# Mutating a minibinder against a Streptomyces glutathione S-transferase

The starting design was a 69-residue minibinder that rested its second and third helices against glutathione S-transferase from Streptomyces.

Target sequence: MQRIEFFTYPVSEQQPDLLWGIRIDGTDLRVHAADATRDLWRQEHVEPSPAEEERFLLLQHDGLPDRGIADAGRHFLGAPTPEFADSTTGSTPVLRCSCGAWSCWPLRTVITVTPETVAWSSFRQPFRKEWGELPMGPYVFDRPAYETALAEPLRLTEDPLVVPPRTAR

Starting binder: LSKRLLDIADDVFEEYSEVPFKSDQEGADIAVLRVREVLKERGIKLSSITFYRLMKHVVRRAREEHAKQ

In silico complex, binder last:
Amino acid sequence: MQRIEFFTYPVSEQQPDLLWGIRIDGTDLRVHAADATRDLWRQEHVEPSPAEEERFLLLQHDGLPDRGIADAGRHFLGAPTPEFADSTTGSTPVLRCSCGAWSCWPLRTVITVTPETVAWSSFRQPFRKEWGELPMGPYVFDRPAYETALAEPLRLTEDPLVVPPRTAR
Amino acid sequence: LSKRLLDIADDVFEEYSEVPFKSDQEGADIAVLRVREVLKERGIKLSSITFYRLMKHVVRRAREEHAKQ
Repeated sequence: MQRIEFFTYPVSEQQPDLLWGIRIDGTDLRVHAADATRDLWRQEHVEPSPAEEERFLLLQHDGLPDRGIADAGRHFLGAPTPEFADSTTGSTPVLRCSCGAWSCWPLRTVITVTPETVAWSSFRQPFRKEWGELPMGPYVFDRPAYETALAEPLRLTEDPLVVPPRTAR
Repeated sequence: LSKRLLDIADDVFEEYSEVPFKSDQEGADIAVLRVREVLKERGIKLSSITFYRLMKHVVRRAREEHAKQ
């Protein structure tokens, strides 16, 4: 079984609205997504350098805004509001596009809850249909530990993700 | 961003000048979808980097247009 951590962080110093961050086995979900999508990005036009490529991969996504999901305790247990539900796939968004829109590059997964476990599987970016199911997960969590982490997110004052700086020139 | 891409965004926001957004988030999501539709209709394919920069521009502008209300 994997270990999940939830944390919150502000959009920026100027925009203090909170975003929900996720770590799986100590690694930010955005890093998991960057690793899972790297080869798909490379099938497009050439990036200027490895550092620039990594920067764009890590910046695909941001955490979900707390206000937008209404109730994180229901959302991350697979019971999102109708606005975010998808009856066709049964999936739930767990990251949004860092551009700020839900209709751009959300990361969705199927969250399955049993009495003992919570599982995240079938990861997709639905607006990149050609990418199909992403090579990440499935992740299986102990349900009591998951619910404790979700109820007690680490409240951070800044985004903990380390991103390569933009190349100056 | 090319003039072509900026003109597409301009046209989308002209369409929305007559219909107020309920929130800046709603405006951003609708505008992004509409710009994606226009790109598809015109057969325009963009690299992920260019697409991201365009969508970031679109979201920023949607927030600005909502603030005028």

Most of the site lay along the target's C97 to W105, a largely looped stretch rich in cysteine and tryptophan. From binder helix 2, Q25 and D29 hydrogen-bonded to its backbone, while V32 and L33 leaned against it. Helix 3 covered it with F51, Y52, M55 and V59, and began with S48 bonding to the target's E44 and R128.

Every structure and binding effect described here was computed rather than measured. At each step, a script mutated the template, meaning the best design so far.

## Step 1: Y52R

Binder Y52 touched the target's C97, C99 and W105 and hydrogen-bonded to its S98. With arginine there, predicted affinity fell, and the template stayed. R52 still touched target W105 but turned toward F56 and L59, bonding to the latter's backbone. That apparently did not repay the loss of the S98 bond and of hydrogen bonds elsewhere.

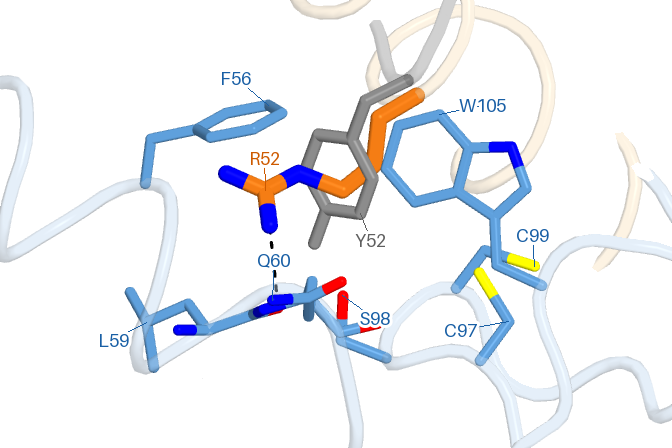
Y52R, with the old side chain gray, the new one orange, and target residues including F56, L59, S98 and W105 blue. These views use one predicted model apiece and draw its polar contacts as dashes; the text counts only contacts that most of the models share.

## Step 2: M55E

Glutamate replaced binder M55, which lay against the target's C99 and C104. Computed binding went down sharply, and methionine was retained. No reliable bound structure emerged, but burying a charge against two cysteines would probably be costly.

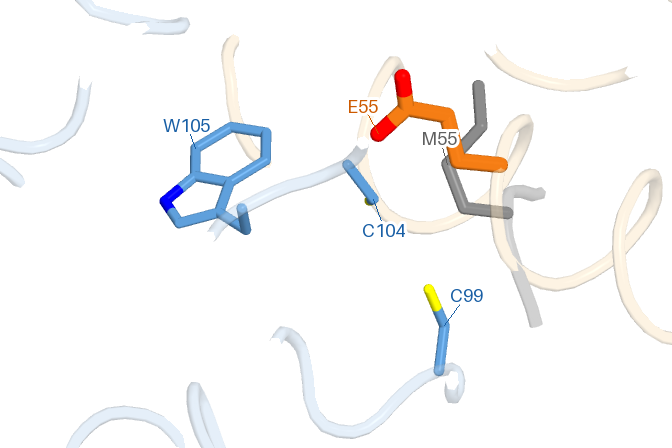
M55E beside target C99, C104 and W105.

## Step 3: E18D

Binder E18, a loop residue without lasting target contacts, was shortened by one carbon. Predicted affinity rose, and E18D entered the template. D18 also stayed clear of the target. Binder Y52 gained contact with target F56, though the contacts offer no clear explanation for the improvement.

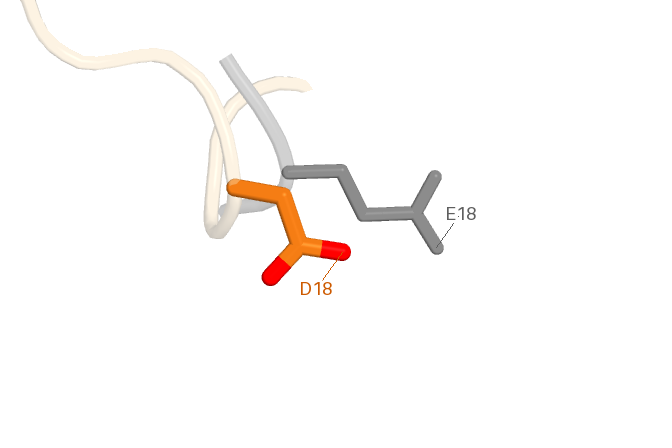
E18D, with no target residue close enough to draw.

## Step 4: D29Y and R63D

Binder D29 lay against target W102 and bonded to its backbone, while binder R63 sat near the like-charged target R96. The pair of mutations sent predicted affinity far down and was dropped. The variant could not be placed with confidence. Losing the aspartate's bond may have outweighed any relief of repulsion, but this step did not separate the two.

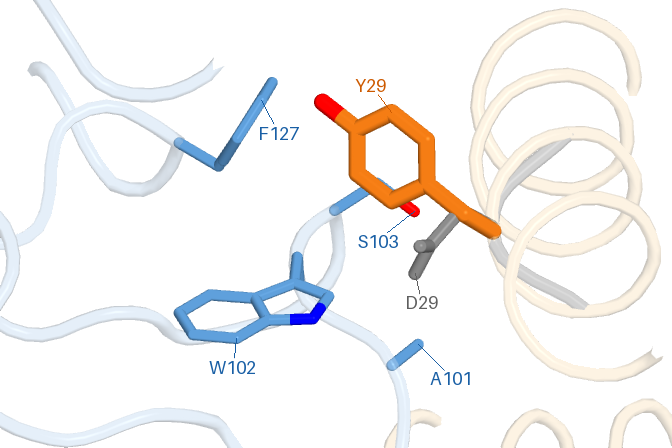
D29Y laid onto the earlier design's pose, near target A101, W102, S103 and F127.

## Step 5: F51H

The ring of binder F51 rested on the target's C104 and W105. Histidine lowered computed binding and was not kept. H51 reached only W105, and binder Y52 lost target C97. A smaller, more polar ring seemed to cover this nonpolar patch less well.

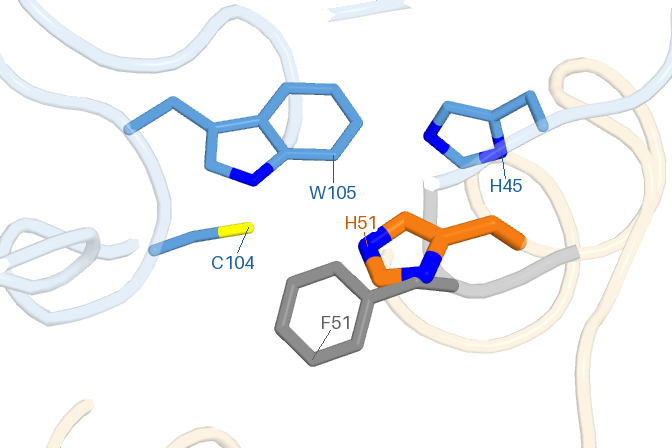
F51H with target H45, C104 and W105.

## Step 6: D29W

Binder D29, the partner of target W102's backbone, became tryptophan. Predicted affinity fell steeply, leaving the template as it was. There was no trustworthy pose to inspect, but a bulky indole is a poor substitute for a compact hydrogen-bond acceptor, which may explain the loss.

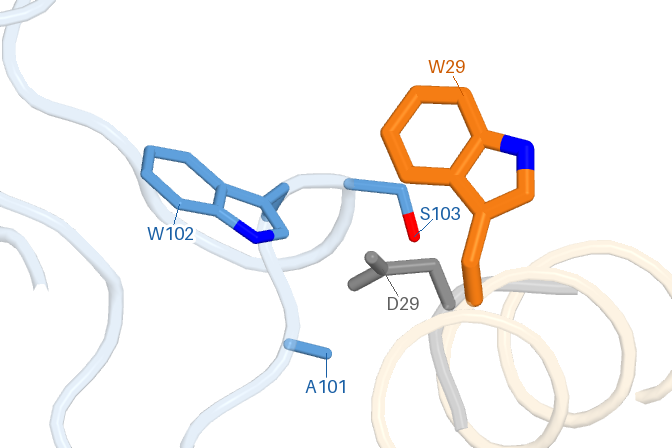
D29W beside target A101, W102 and S103.

## Step 7: Y52H

Histidine replaced binder Y52, which now spanned the target's F56, C97 to C99 and W105. Computed binding held about level, and the template kept tyrosine. H52 touched less of the target but preserved the S98 hydrogen bond and the W105 contact. Since arginine had lost that bond, a ring able to reach S98 may matter more than broad coverage.

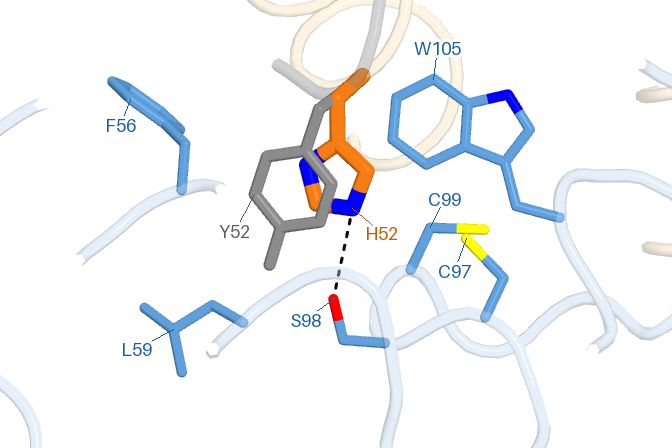
Y52H among target residues including F56, S98, C99 and W105.

## Step 8: V32F

Binder V32 nestled against the target's A101, S103 and C104. Phenylalanine caused a large fall in predicted affinity and was discarded. It touched the same residues, but binder D29 and L33 lost contacts with target S103, and binder R36 lost its bond to target F127. The ring probably wedged helix 2 outward.

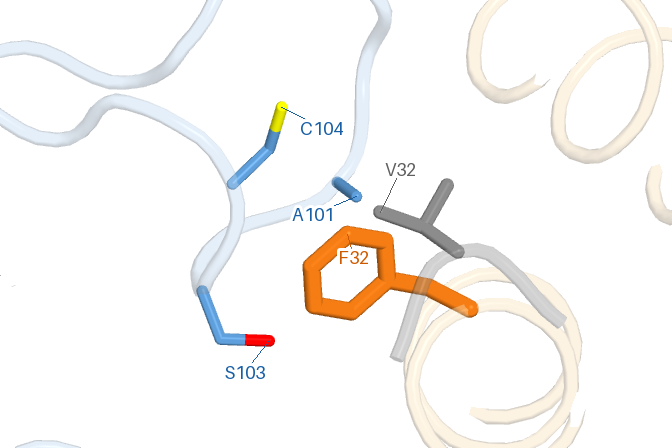
V32F against target A101, S103 and C104.

## Step 9: V32M

The same binder valine, facing target A101, S103 and C104, next became methionine. Computed binding went down, so valine remained. M32 gave up A101, and its neighbors lost the same contacts as with phenylalanine. Flexibility may have softened the penalty for extra size.

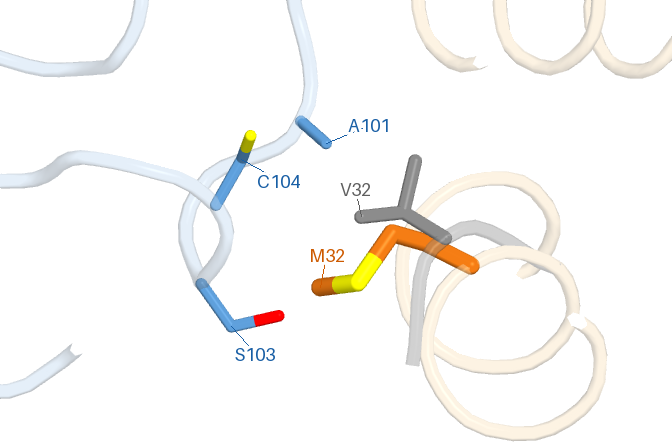
V32M against target A101, S103 and C104.

## Step 10: D29V and R53F

This step changed binder D29, bonded to target W102, and binder R53, near the positively charged target R166. Predicted affinity dropped heavily, and neither mutation survived. The bound arrangement was uncertain. Valine's side chain cannot hydrogen-bond, a plausible cause, although R53F may have contributed.

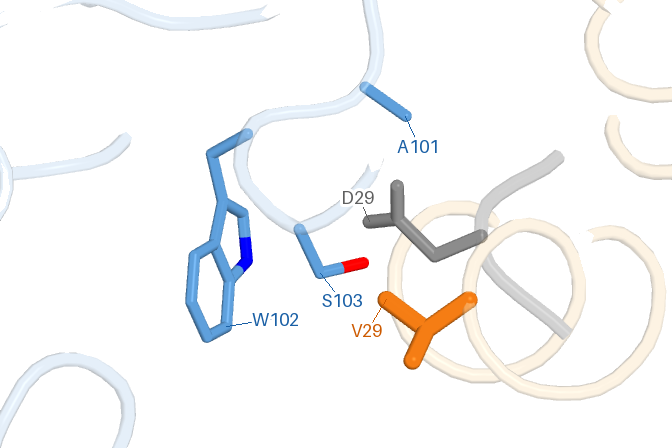
D29V near target A101, W102 and S103.

## Step 11: V32S and L46R

Serine replaced binder V32 on the target's A101, S103 and C104, and arginine replaced binder L46, a loop residue with no regular target partner. Computed binding declined, and both were set aside. S32 hydrogen-bonded to target S103 but lost valine's packing, while R46 found no stable contact. The missing nonpolar surface could be responsible, though neither mutation was tested alone.

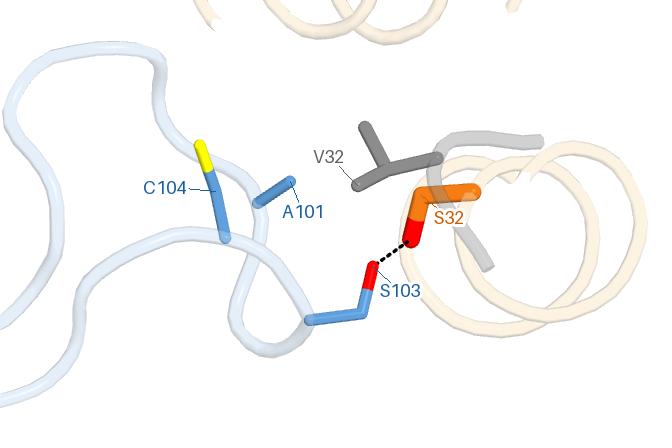
V32S beside target A101, S103 and C104.

## Step 12: D29E

Binder D29, at the backbone of target W102, was lengthened with its charge intact. Predicted affinity fell, and aspartate stayed. E29 bonded to the backbones of target W102 and S103 and to the serine's side chain, so the contacts alone do not explain the result. Holding a longer, more flexible chain in place may carry a cost.

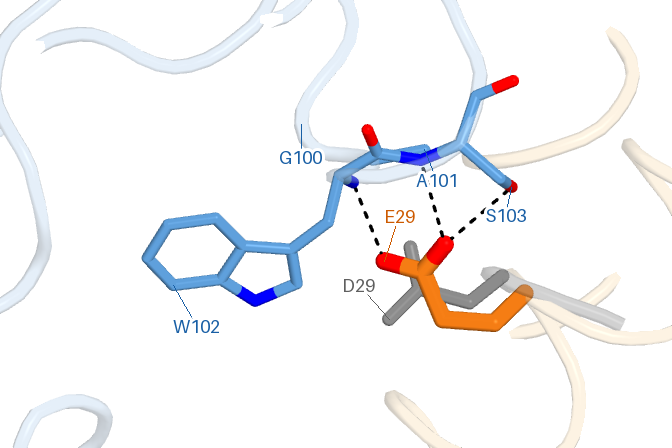
D29E along target G100, A101, W102 and S103.

## Step 13: S48E and I49D

Binder S48 bonded to the target's E44 and R128 and touched its W41 and W105, while binder I49 met target P48 and F56. With both made acidic, computed binding plunged, and the template was unchanged. No dependable pose resulted. Two negative charges near target E44 and several aromatic rings were likely unfavorable, but their shares are unknown.

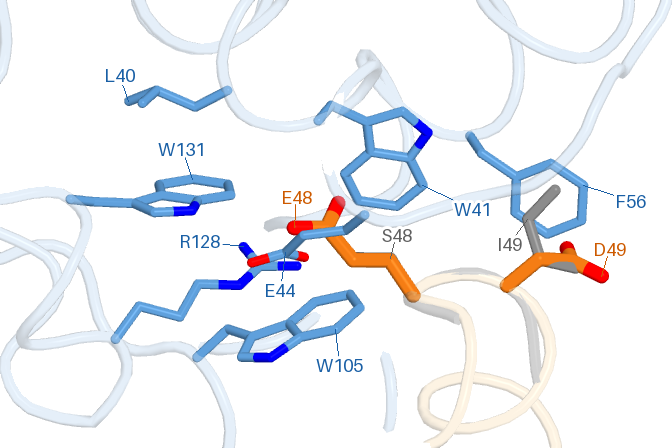
S48E and I49D laid onto the earlier design's pose, near target residues including W41, E44, F56 and R128.

## Step 14: I49L and Y52H

Leucine replaced binder I49, which touched target P48 and F56, and histidine replaced binder Y52, the partner of target S98. Predicted affinity was essentially unchanged, and the pair was not adopted. L49 still met F56, and H52 still bonded to S98, suggesting that both preserved the chemistry that mattered.

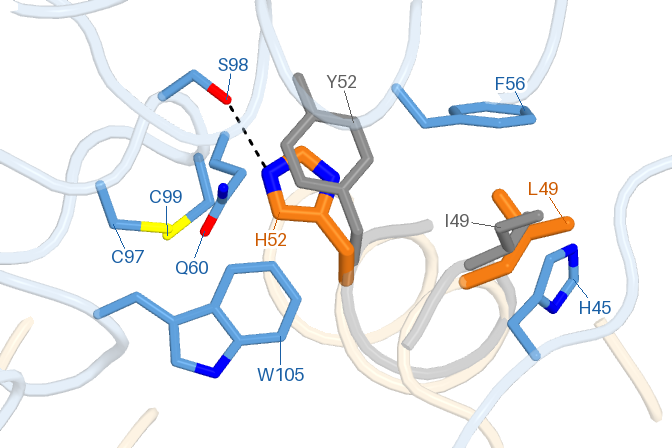
I49L and Y52H with target residues including F56, S98, C99 and W105.

## Step 15: P20K and K56V

Binder P20 sat in a loop without persistent target contact, and binder K56 only grazed target C99. Computed binding went up, and both mutations joined the template. V56 settled onto C99, K20 stayed free, and binder D29 gained a bond to target S103's backbone. Valine plausibly suited the cysteine's nonpolar surface, but the gain can only be credited to the pair.

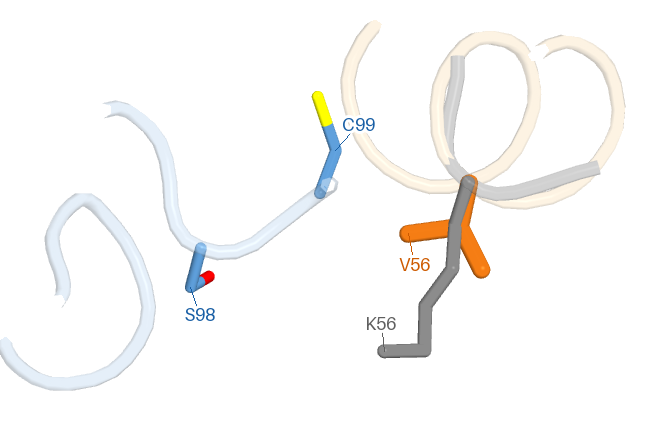
K56V beside target S98 and C99.

## Step 16: R36M

Binder R36 lay on target F127 and hydrogen-bonded to its backbone. Methionine cut predicted affinity severely and was rejected. M36 kept the packing without the bond, and binder Q25, D29 and V32 each lost a contact. Arginine's polar tip may have helped seat the whole helix.

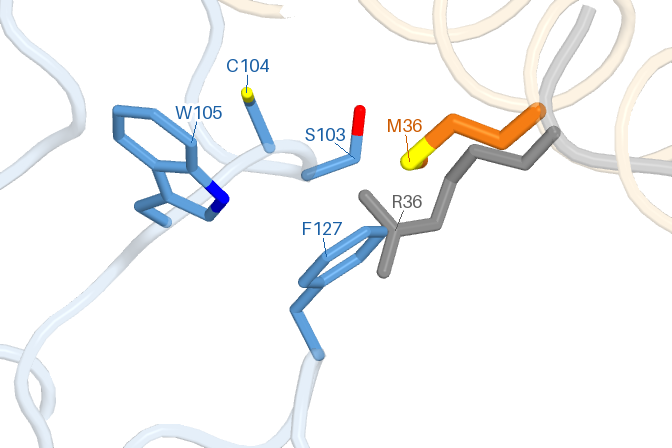
R36M with target S103, C104, W105 and F127.

## Step 17: G27M

Binder G27 lay in helix 2 with no consistent target contact. Methionine raised predicted affinity and was carried forward. M27 did not engage the target either, and binder Y52 lost its packing against target S98, so the contacts do not account for the gain. Replacing a flexible glycine may have steadied the helix.

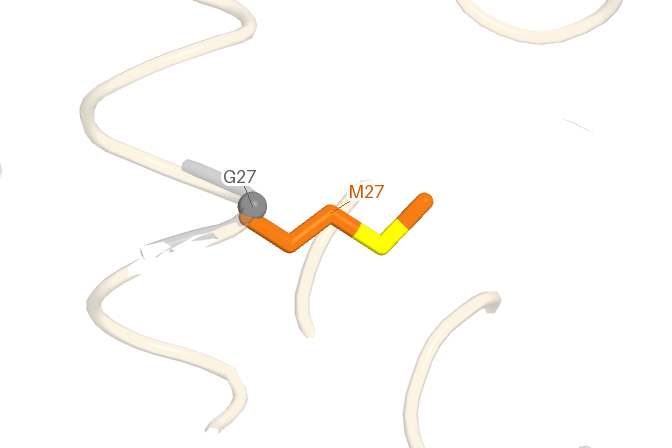
G27M, with no target residue within drawing range.

## Step 18: V59Q

Glutamine replaced binder V59, which covered the target's C99 and G100. Computed binding went far down, and valine kept its place. Q59 bonded to target C99's backbone and touched A101, but binder Q25 lost its bond to target R96, and distant contacts shifted too. The longer, polar side chain probably disturbed a close fit.

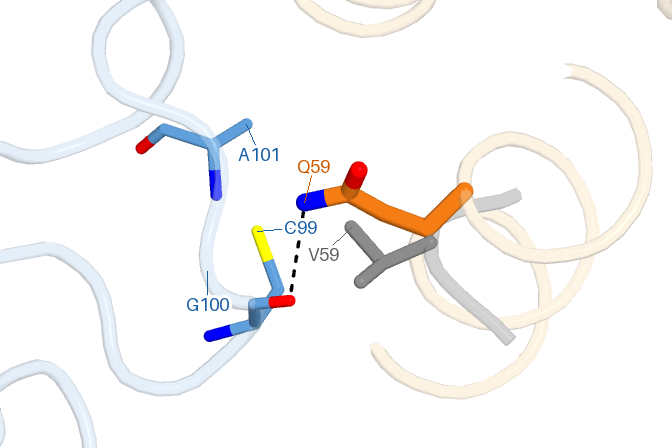
V59Q beside target C99, G100 and A101.

## The final design: E18D, P20K, G27M and K56V

The best design was the template from step 17, with predicted affinity far above that of the start and a confidently modelled interface. Of its four new residues, only V56 made steady contact with the target.

Final binder: LSKRLLDIADDVFEEYSDVKFKSDQEMADIAVLRVREVLKERGIKLSSITFYRLMVHVVRRAREEHAKQ

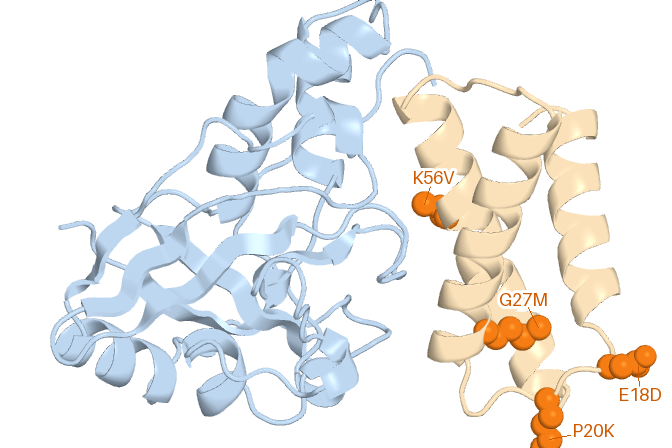
The final complex, with the target pale blue, the binder pale orange and the side chains that differ from the start as orange spheres.

## What this target wants from a binder

On binder helix 2, the predictions favor aspartate at 29 to bond with the target loop's backbone, where even glutamate fell short. They favor compact, nonpolar valine at 32 over bulkier residues. At 36 they prefer arginine to methionine against target F127, although the arginine's backbone bond was absent from the final model.

On binder helix 3, they favor nonpolar cover for the target's C99, C104 and W105, supplied by F51, M55, V59 and possibly V56. Position 52 suits a ring that can bond to target S98, either tyrosine or histidine. A small polar residue at 48 and an aliphatic one at 49 appear to fit the start of that helix.

The predictions argue against acids at binder position 55 or at 48 and 49 together, bulk at 29 or 32, and polar replacements at 51 or 59. A new hydrogen bond did not guarantee better computed binding, whereas mutations outside the interface, at 18 and 27, did improve it.